# Mutations in a minibinder against ScmD

The target was the SynChlorMet cassette protein ScmD from Euryarchaeota.

Target sequence: MKYSQLPVANPSIVFREELDDWALLFDPDTGEAYGINPVGAYIWKELGGSKNFTDLIDKLRSVFDEMPETASGDVAAFLDDLVARGYAGFEVNRA

Starting binder sequence: RNILEFFDSLRLSPRQEREFRKAPRAVWREIKRLARESPNPFGVFLSQREMLEIIRRNLDAFRDAFGDPEAFFEALEAYLRQ

In silico complex, binder last:
């Protein structure tokens, strides 16, 4: 388990969800964007709603039927990437 | 320099807003293609340069909402540069 706590969404990042549940995480200061699929969009929205990483994984498996056995590792890597790029961080320190 | 403020300045009608969402659909098709090719199972990260290139390749998708999409793209690039 890589995370005991989930990072929080950086409030400067604009979340824009489309009709097919794909979404864009957009940084208006840099013009960079993260195009994310429906599972990624769900994860983003749950950063404020899930108690911890295990809770998030449990919700993902209940909502999406075909989550692979690697899902826990894949989600952790995705969260690491969001933190590294400044799209998410921890309340005490984003480093 | 906020791109959302730039889009709001267009004062789009409800019809134009619906057509604007269709214009982003052509851009979204490119993003989805790039995500499918990505090793990242949740999506794809795009630099500003990559985003501008996608928009430039799909200027026709903006023609219904904007009478001169080339001018739109120039204004967008100028806004992003400051």

All structures and binding outcomes described here were computed, not measured.

## R to K at position 21 and L to D at position 46

The mutant combining R to K at position 21 with L to D at position 46 was predicted to bind far worse than the starting design. Binder R21, in helix 2, had lain near the similarly charged target R16, while L46, in the strand, had formed a backbone hydrogen bond with target A33. The mutant could not be placed reliably on the target. Aspartate favors strands poorly and may have disturbed the pairing, but neither mutation was tested alone.

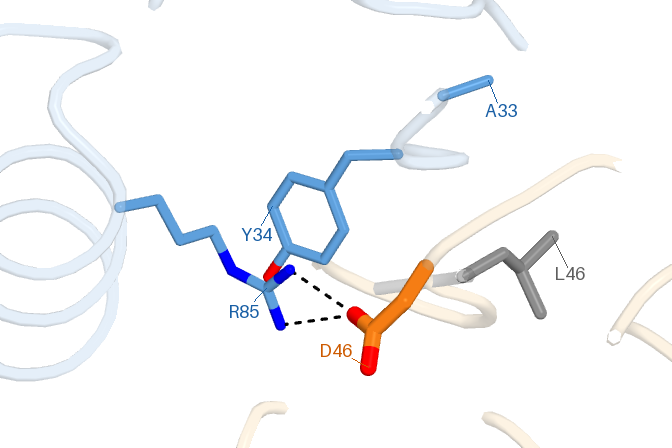
L to D at position 46 near target A33, Y34 and R85, with the old side chain gray, the new one orange and target residues blue. Throughout, dashed lines are the polar contacts of just the one model drawn; the text goes by what most predictions agree on, which may be fewer bonds.

## F to H at position 45 and Q to E at position 48

Changing F to H at position 45 and Q to E at position 48 was predicted to improve binding. In the binder strand, F45 had rested against target E32, Y34, R85 and Y87. Histidine kept these contacts and added hydrogen bonds to E32, R85 and Y87. In helix 3, Q48 had contacted target G31 and hydrogen-bonded to the T30 backbone, whereas glutamate only grazed G31 and E32. A polar ring plausibly suited the polar surroundings of position 45, although the two effects were not separated. This mutant became the working design.

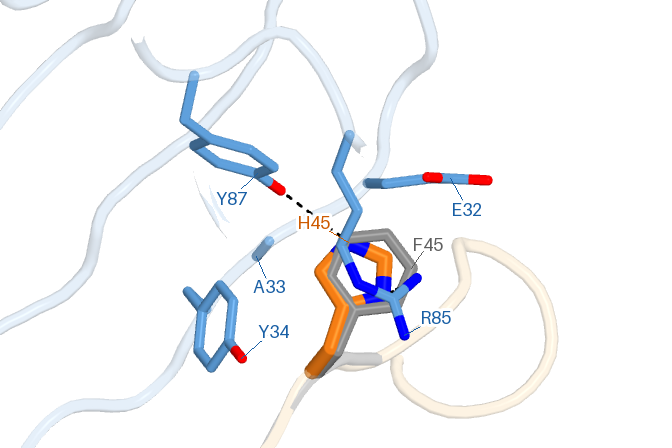
F to H at position 45, with target E32, A33, Y34, R85 and Y87.

## K to R at position 32 and F to K at position 42

Computed binding fell sharply with K to R at position 32 and F to K at position 42. In helix 2, arginine preserved the lysine's salt bridge to target D20 and its contact with W22. Binder loop residue F42 had nestled among target V39, G40, I43, D74, V75 and F78, but lysine retained only the backbone hydrogen bond to N37. Vacating this largely hydrophobic pocket was the likelier cause, and both mutations were discarded.

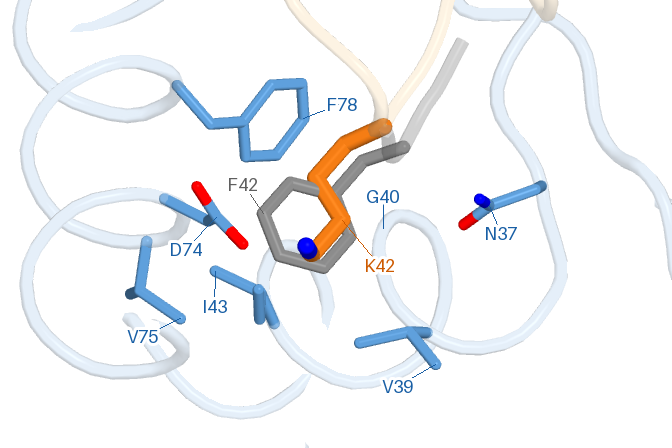
F to K at position 42, with target N37, V39, G40, I43, D74, V75 and F78.

## K to E at position 32 and P to N at position 41

With K to E at position 32 and P to N at position 41, the mutant came out behind the working design in the prediction. Glutamate still touched target W22 but replaced the salt bridge to D20 with a meeting of two negative charges. In the binder loop, asparagine kept the backbone bond to target N37 and hydrogen-bonded to D74, which proline had simply leaned against. Repulsion, or the loss of proline's rigidity, may have outweighed the new bond.

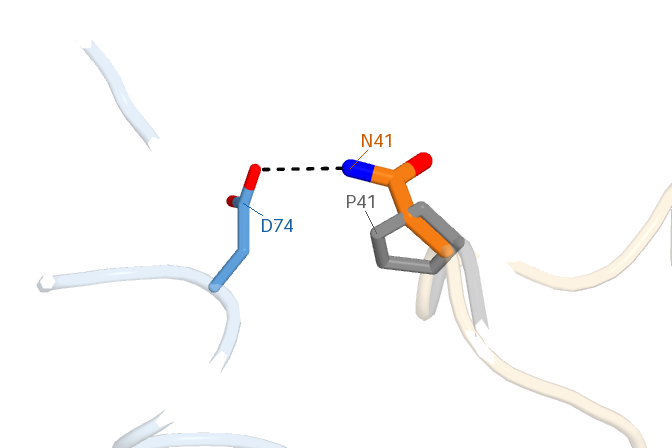
P to N at position 41, beside target D74.

## N to S at position 40

The single mutation N to S at position 40 was predicted to impair binding. Binder loop residue N40 had hydrogen-bonded to target Y34, whereas serine, probably too short to reach, made no consistent contact. The binder's N-terminal contacts also rearranged around target R16, F26, P28 and D29, so the effect may not have been purely local. Asparagine was retained.

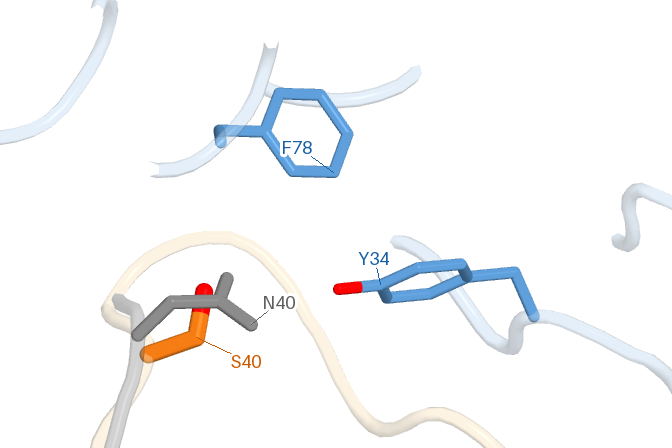
N to S at position 40, with target Y34 and F78.

## I to W at position 3 and K to V at position 32

Together, I to W at position 3 and K to V at position 32 were predicted to destabilize the complex severely. In helix 1, tryptophan made fuller contact with target F26 than isoleucine had, but binder N2 and L4 lost theirs, and N2 also lost its bond to the target P28 backbone. Valine stayed against target W22 but could not form a salt bridge with D20. Both crowding by the large ring and the missing charge could have contributed.

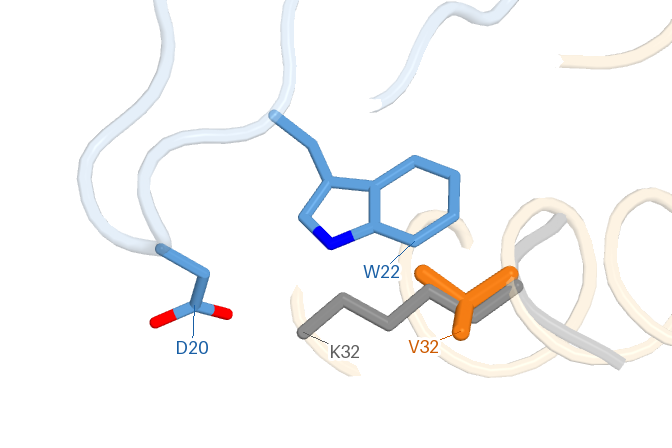
K to V at position 32, with target D20 and W22.

## I to M at position 3 and F to L at position 42

The mutant carrying I to M at position 3 and F to L at position 42 was predicted to bind worse. Like isoleucine, methionine only brushed target F26. Leucine kept the backbone bond to target N37 but reached only V39 and F78 in the pocket. This suggested that hydrophobicity alone was insufficient and that the pocket favored phenylalanine's larger, flat ring.

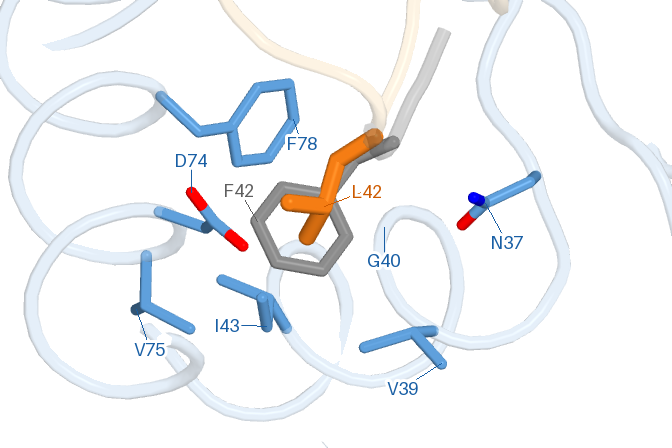
F to L at position 42, with target N37, V39, G40, I43, D74, V75 and F78.

## N to R at position 2 and W to F at position 28

Introducing N to R at position 2 and W to F at position 28 left the mutant far behind in the prediction. Near the binder's N terminus, arginine lost the contacts of N2 with target F26 and the P28 backbone. In helix 2, W28 had spread across target E18, L19, W22, A23, L24 and G35, and the smaller phenylalanine no longer reached L19 or G35. Binder L4 also came away from target V14, R16 and F26, while binder L80 moved against F26. This broader shift could not be assigned to either mutation.

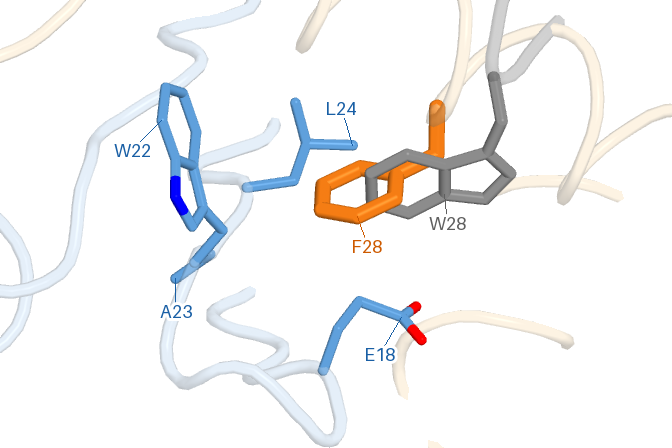
W to F at position 28, with the old binder laid onto the new pose and target E18, W22, A23 and L24 drawn.

## P to K at position 24

Computed binding went up with P to K at position 24. The proline, in binder helix 2, had made only glancing contact with target L19, whereas lysine formed a salt bridge with target E18. A long, positive side chain appeared to suit this acidic stretch of the target. The mutation joined H45 and E48 in the working design.

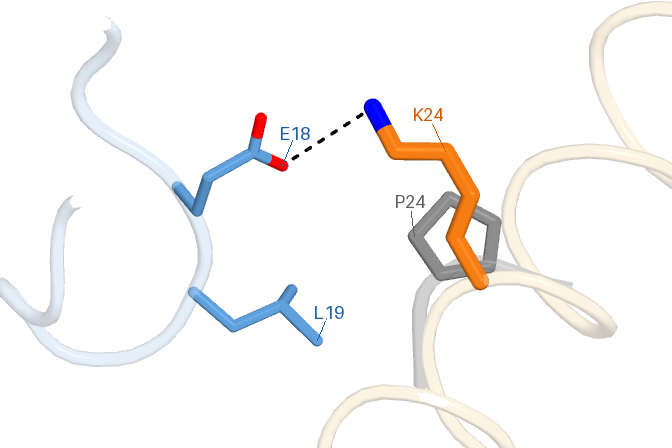
P to K at position 24, with target E18 and L19.

## E to D at position 48

Substituting E to D at position 48 left predicted binding essentially unchanged. Binder E48 had skimmed target G31 and E32, and aspartate sat more closely against G31. This peripheral site seemed to accept either acid, and the working design kept glutamate.

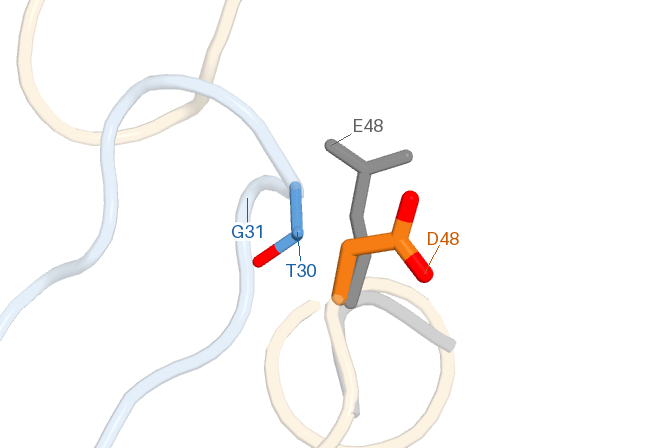
E to D at position 48, with target T30 and G31.

## G to Q at position 43

The mutation G to Q at position 43 was predicted to destabilize the complex. Glycine, in the binder strand, had only lightly touched target Y34, G35 and I36, while glutamine pressed against Y34, I36 and F78. However, binder N40 traded its hydrogen bond with target Y34 for one to the D74 backbone, F42 lost contact with target G40, and H45 lost its bond to target Y87. The added bulk apparently displaced well-seated neighbors.

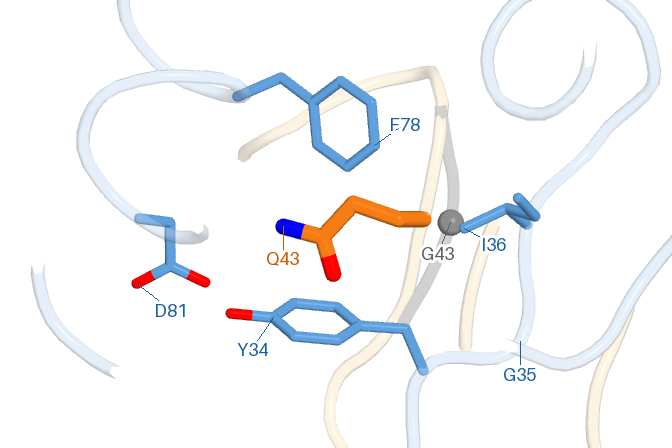
G to Q at position 43, with target Y34, G35, I36, F78 and D81.

## D to N at position 8 and K to L at position 32

Pairing D to N at position 8 with K to L at position 32 was predicted to impair binding greatly. In helix 1, asparagine gave up the salt bridge between binder D8 and target R16. Leucine still met target W22 but lost the bridge to D20. The bridge from binder K24 to target E18 also disappeared, as did the contact of binder L4 with R16. The result pointed to the importance of charge pairing, without showing which pair mattered most.

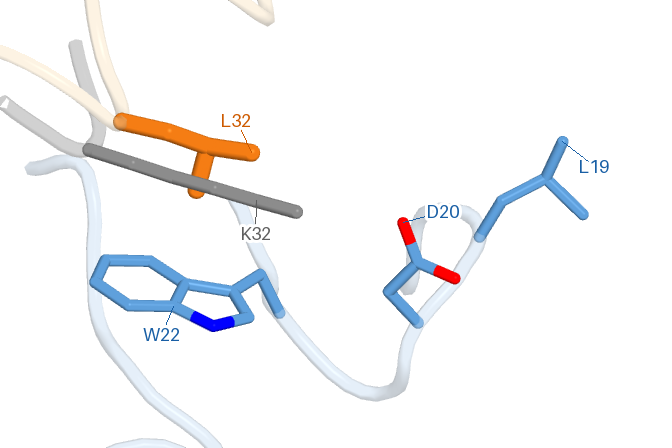
K to L at position 32, with target L19, D20 and W22.

## V to F at position 44

With V to F at position 44, computed binding went down. Both residues made the same backbone hydrogen bond from the binder strand to target G35, so the contacts did not explain the decline. Valine was retained.

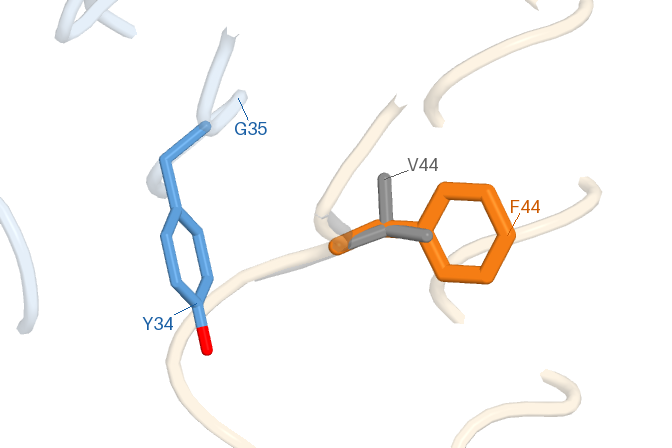
V to F at position 44, with target Y34 and G35.

## E to D at position 48 and M to L at position 51

The combination of E to D at position 48 and M to L at position 51 came out about level with the working design in the prediction. Aspartate again settled against target G31. Binder M51, also in helix 3, had lain against target E32 and A33, whereas leucine only brushed F26 and A33. The looser contact seemed to cost little, and neither mutation was adopted.

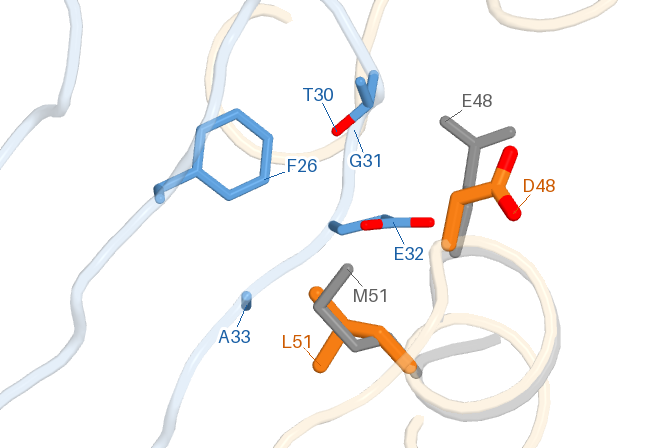
M to L at position 51 and E to D at position 48, with target F26, T30, G31, E32 and A33.

## K to R at position 32 and N to S at position 40

Predicted binding held roughly steady with K to R at position 32 and N to S at position 40. Arginine kept the interactions with target D20 and W22 and added a hydrogen bond to the L19 backbone. Serine again lost the bond to target Y34 and only grazed F78. Arginine may have offset the penalty seen earlier for serine, although that comparison predated binder K24. The working design was unchanged.

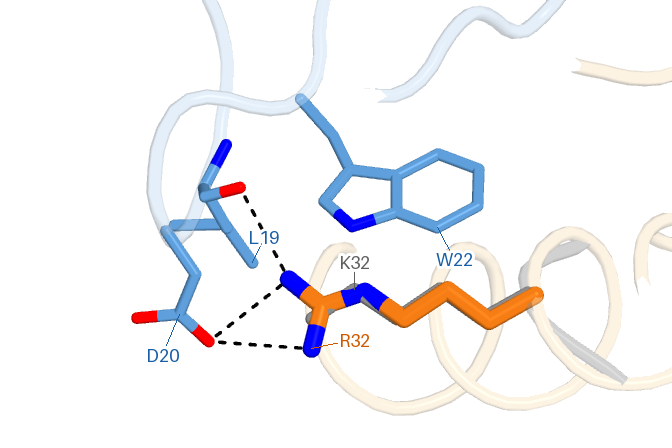
K to R at position 32, with target L19, D20 and W22.

## K to M at position 32

On its own, K to M at position 32 was predicted to bind worse. Methionine, similar to lysine in length but uncharged, kept the contact with target W22 and lost the salt bridge to D20. This was the most direct evidence that the positive charge mattered, consistent with the mutants carrying glutamate, valine or leucine here. Lysine was retained.

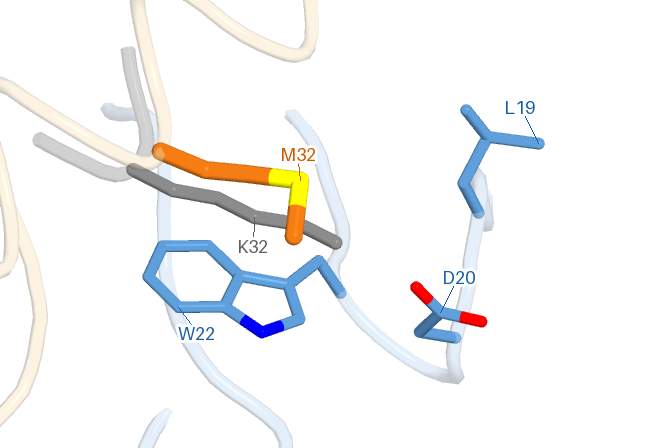
K to M at position 32, with target L19, D20 and W22.

## R to M at position 25 and H to V at position 45

Computed binding changed little after R to M at position 25 and H to V at position 45. In helix 2, methionine lay against target L19 as arginine had. Valine touched target E32, Y34 and R85 but lost Y87 and all of histidine's side-chain hydrogen bonds. The bridge from binder K24 to target E18 was also lost. The contacts did not explain this tolerance, which suggested that these polar interactions were not indispensable. Neither mutation was carried forward.

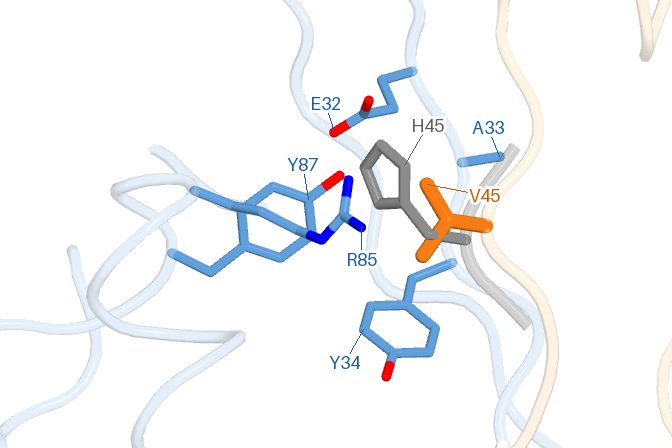
H to V at position 45, with target E32, A33, Y34, R85 and Y87.

## Final design and target preferences

The best design carried P to K at position 24, F to H at position 45 and Q to E at position 48. It was predicted to bind far better than the starting design, and its interface was modelled with confidence.

Final binder sequence: RNILEFFDSLRLSPRQEREFRKAKRAVWREIKRLARESPNPFGVHLSEREMLEIIRRNLDAFRDAFGDPEAFFEALEAYLRQ

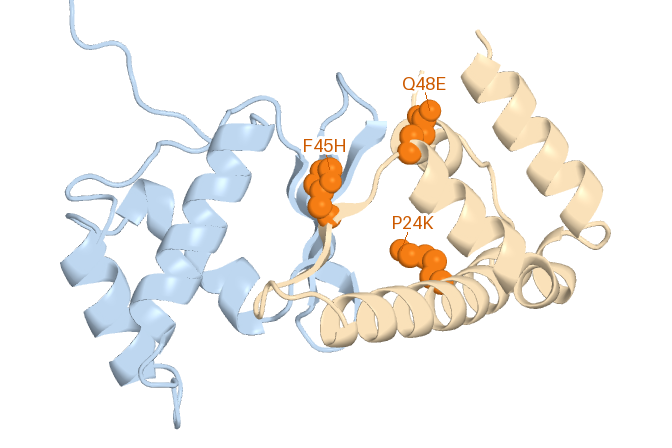
The whole final complex, with the target pale blue, the binder pale orange and side chains differing from the start as orange spheres.

The predictions favored a binder strand that paired with target G35 and A33 through the backbones of V44 and L46, with glycine preferred over glutamine at position 43. They also favored two aromatic anchors: binder F42 in the pocket lined by target V39, I43, V75 and F78, and binder W28 against target L19, W22 and L24. The evidence for both came from double mutants.

Around these anchors, the predictions favored complementary charges: lysine or arginine at binder position 32 for target D20, lysine at 24 for E18 and, less certainly, aspartate at 8 for R16. Binder N40 supplied a useful hydrogen bond to target Y34, and N2 and L4 held the N-terminal region against target F26. Histidine fitted the polar site at binder position 45, although valine was tolerated alongside methionine at 25. Positions 48 and 51 accepted conservative changes.

The predictions argued against an uncharged or acidic residue at binder position 32, extra bulk at 43 or 44, and probably leucine or lysine at 42 and aspartate at 46. Added contacts were not favored when they came at the expense of those made by neighboring residues.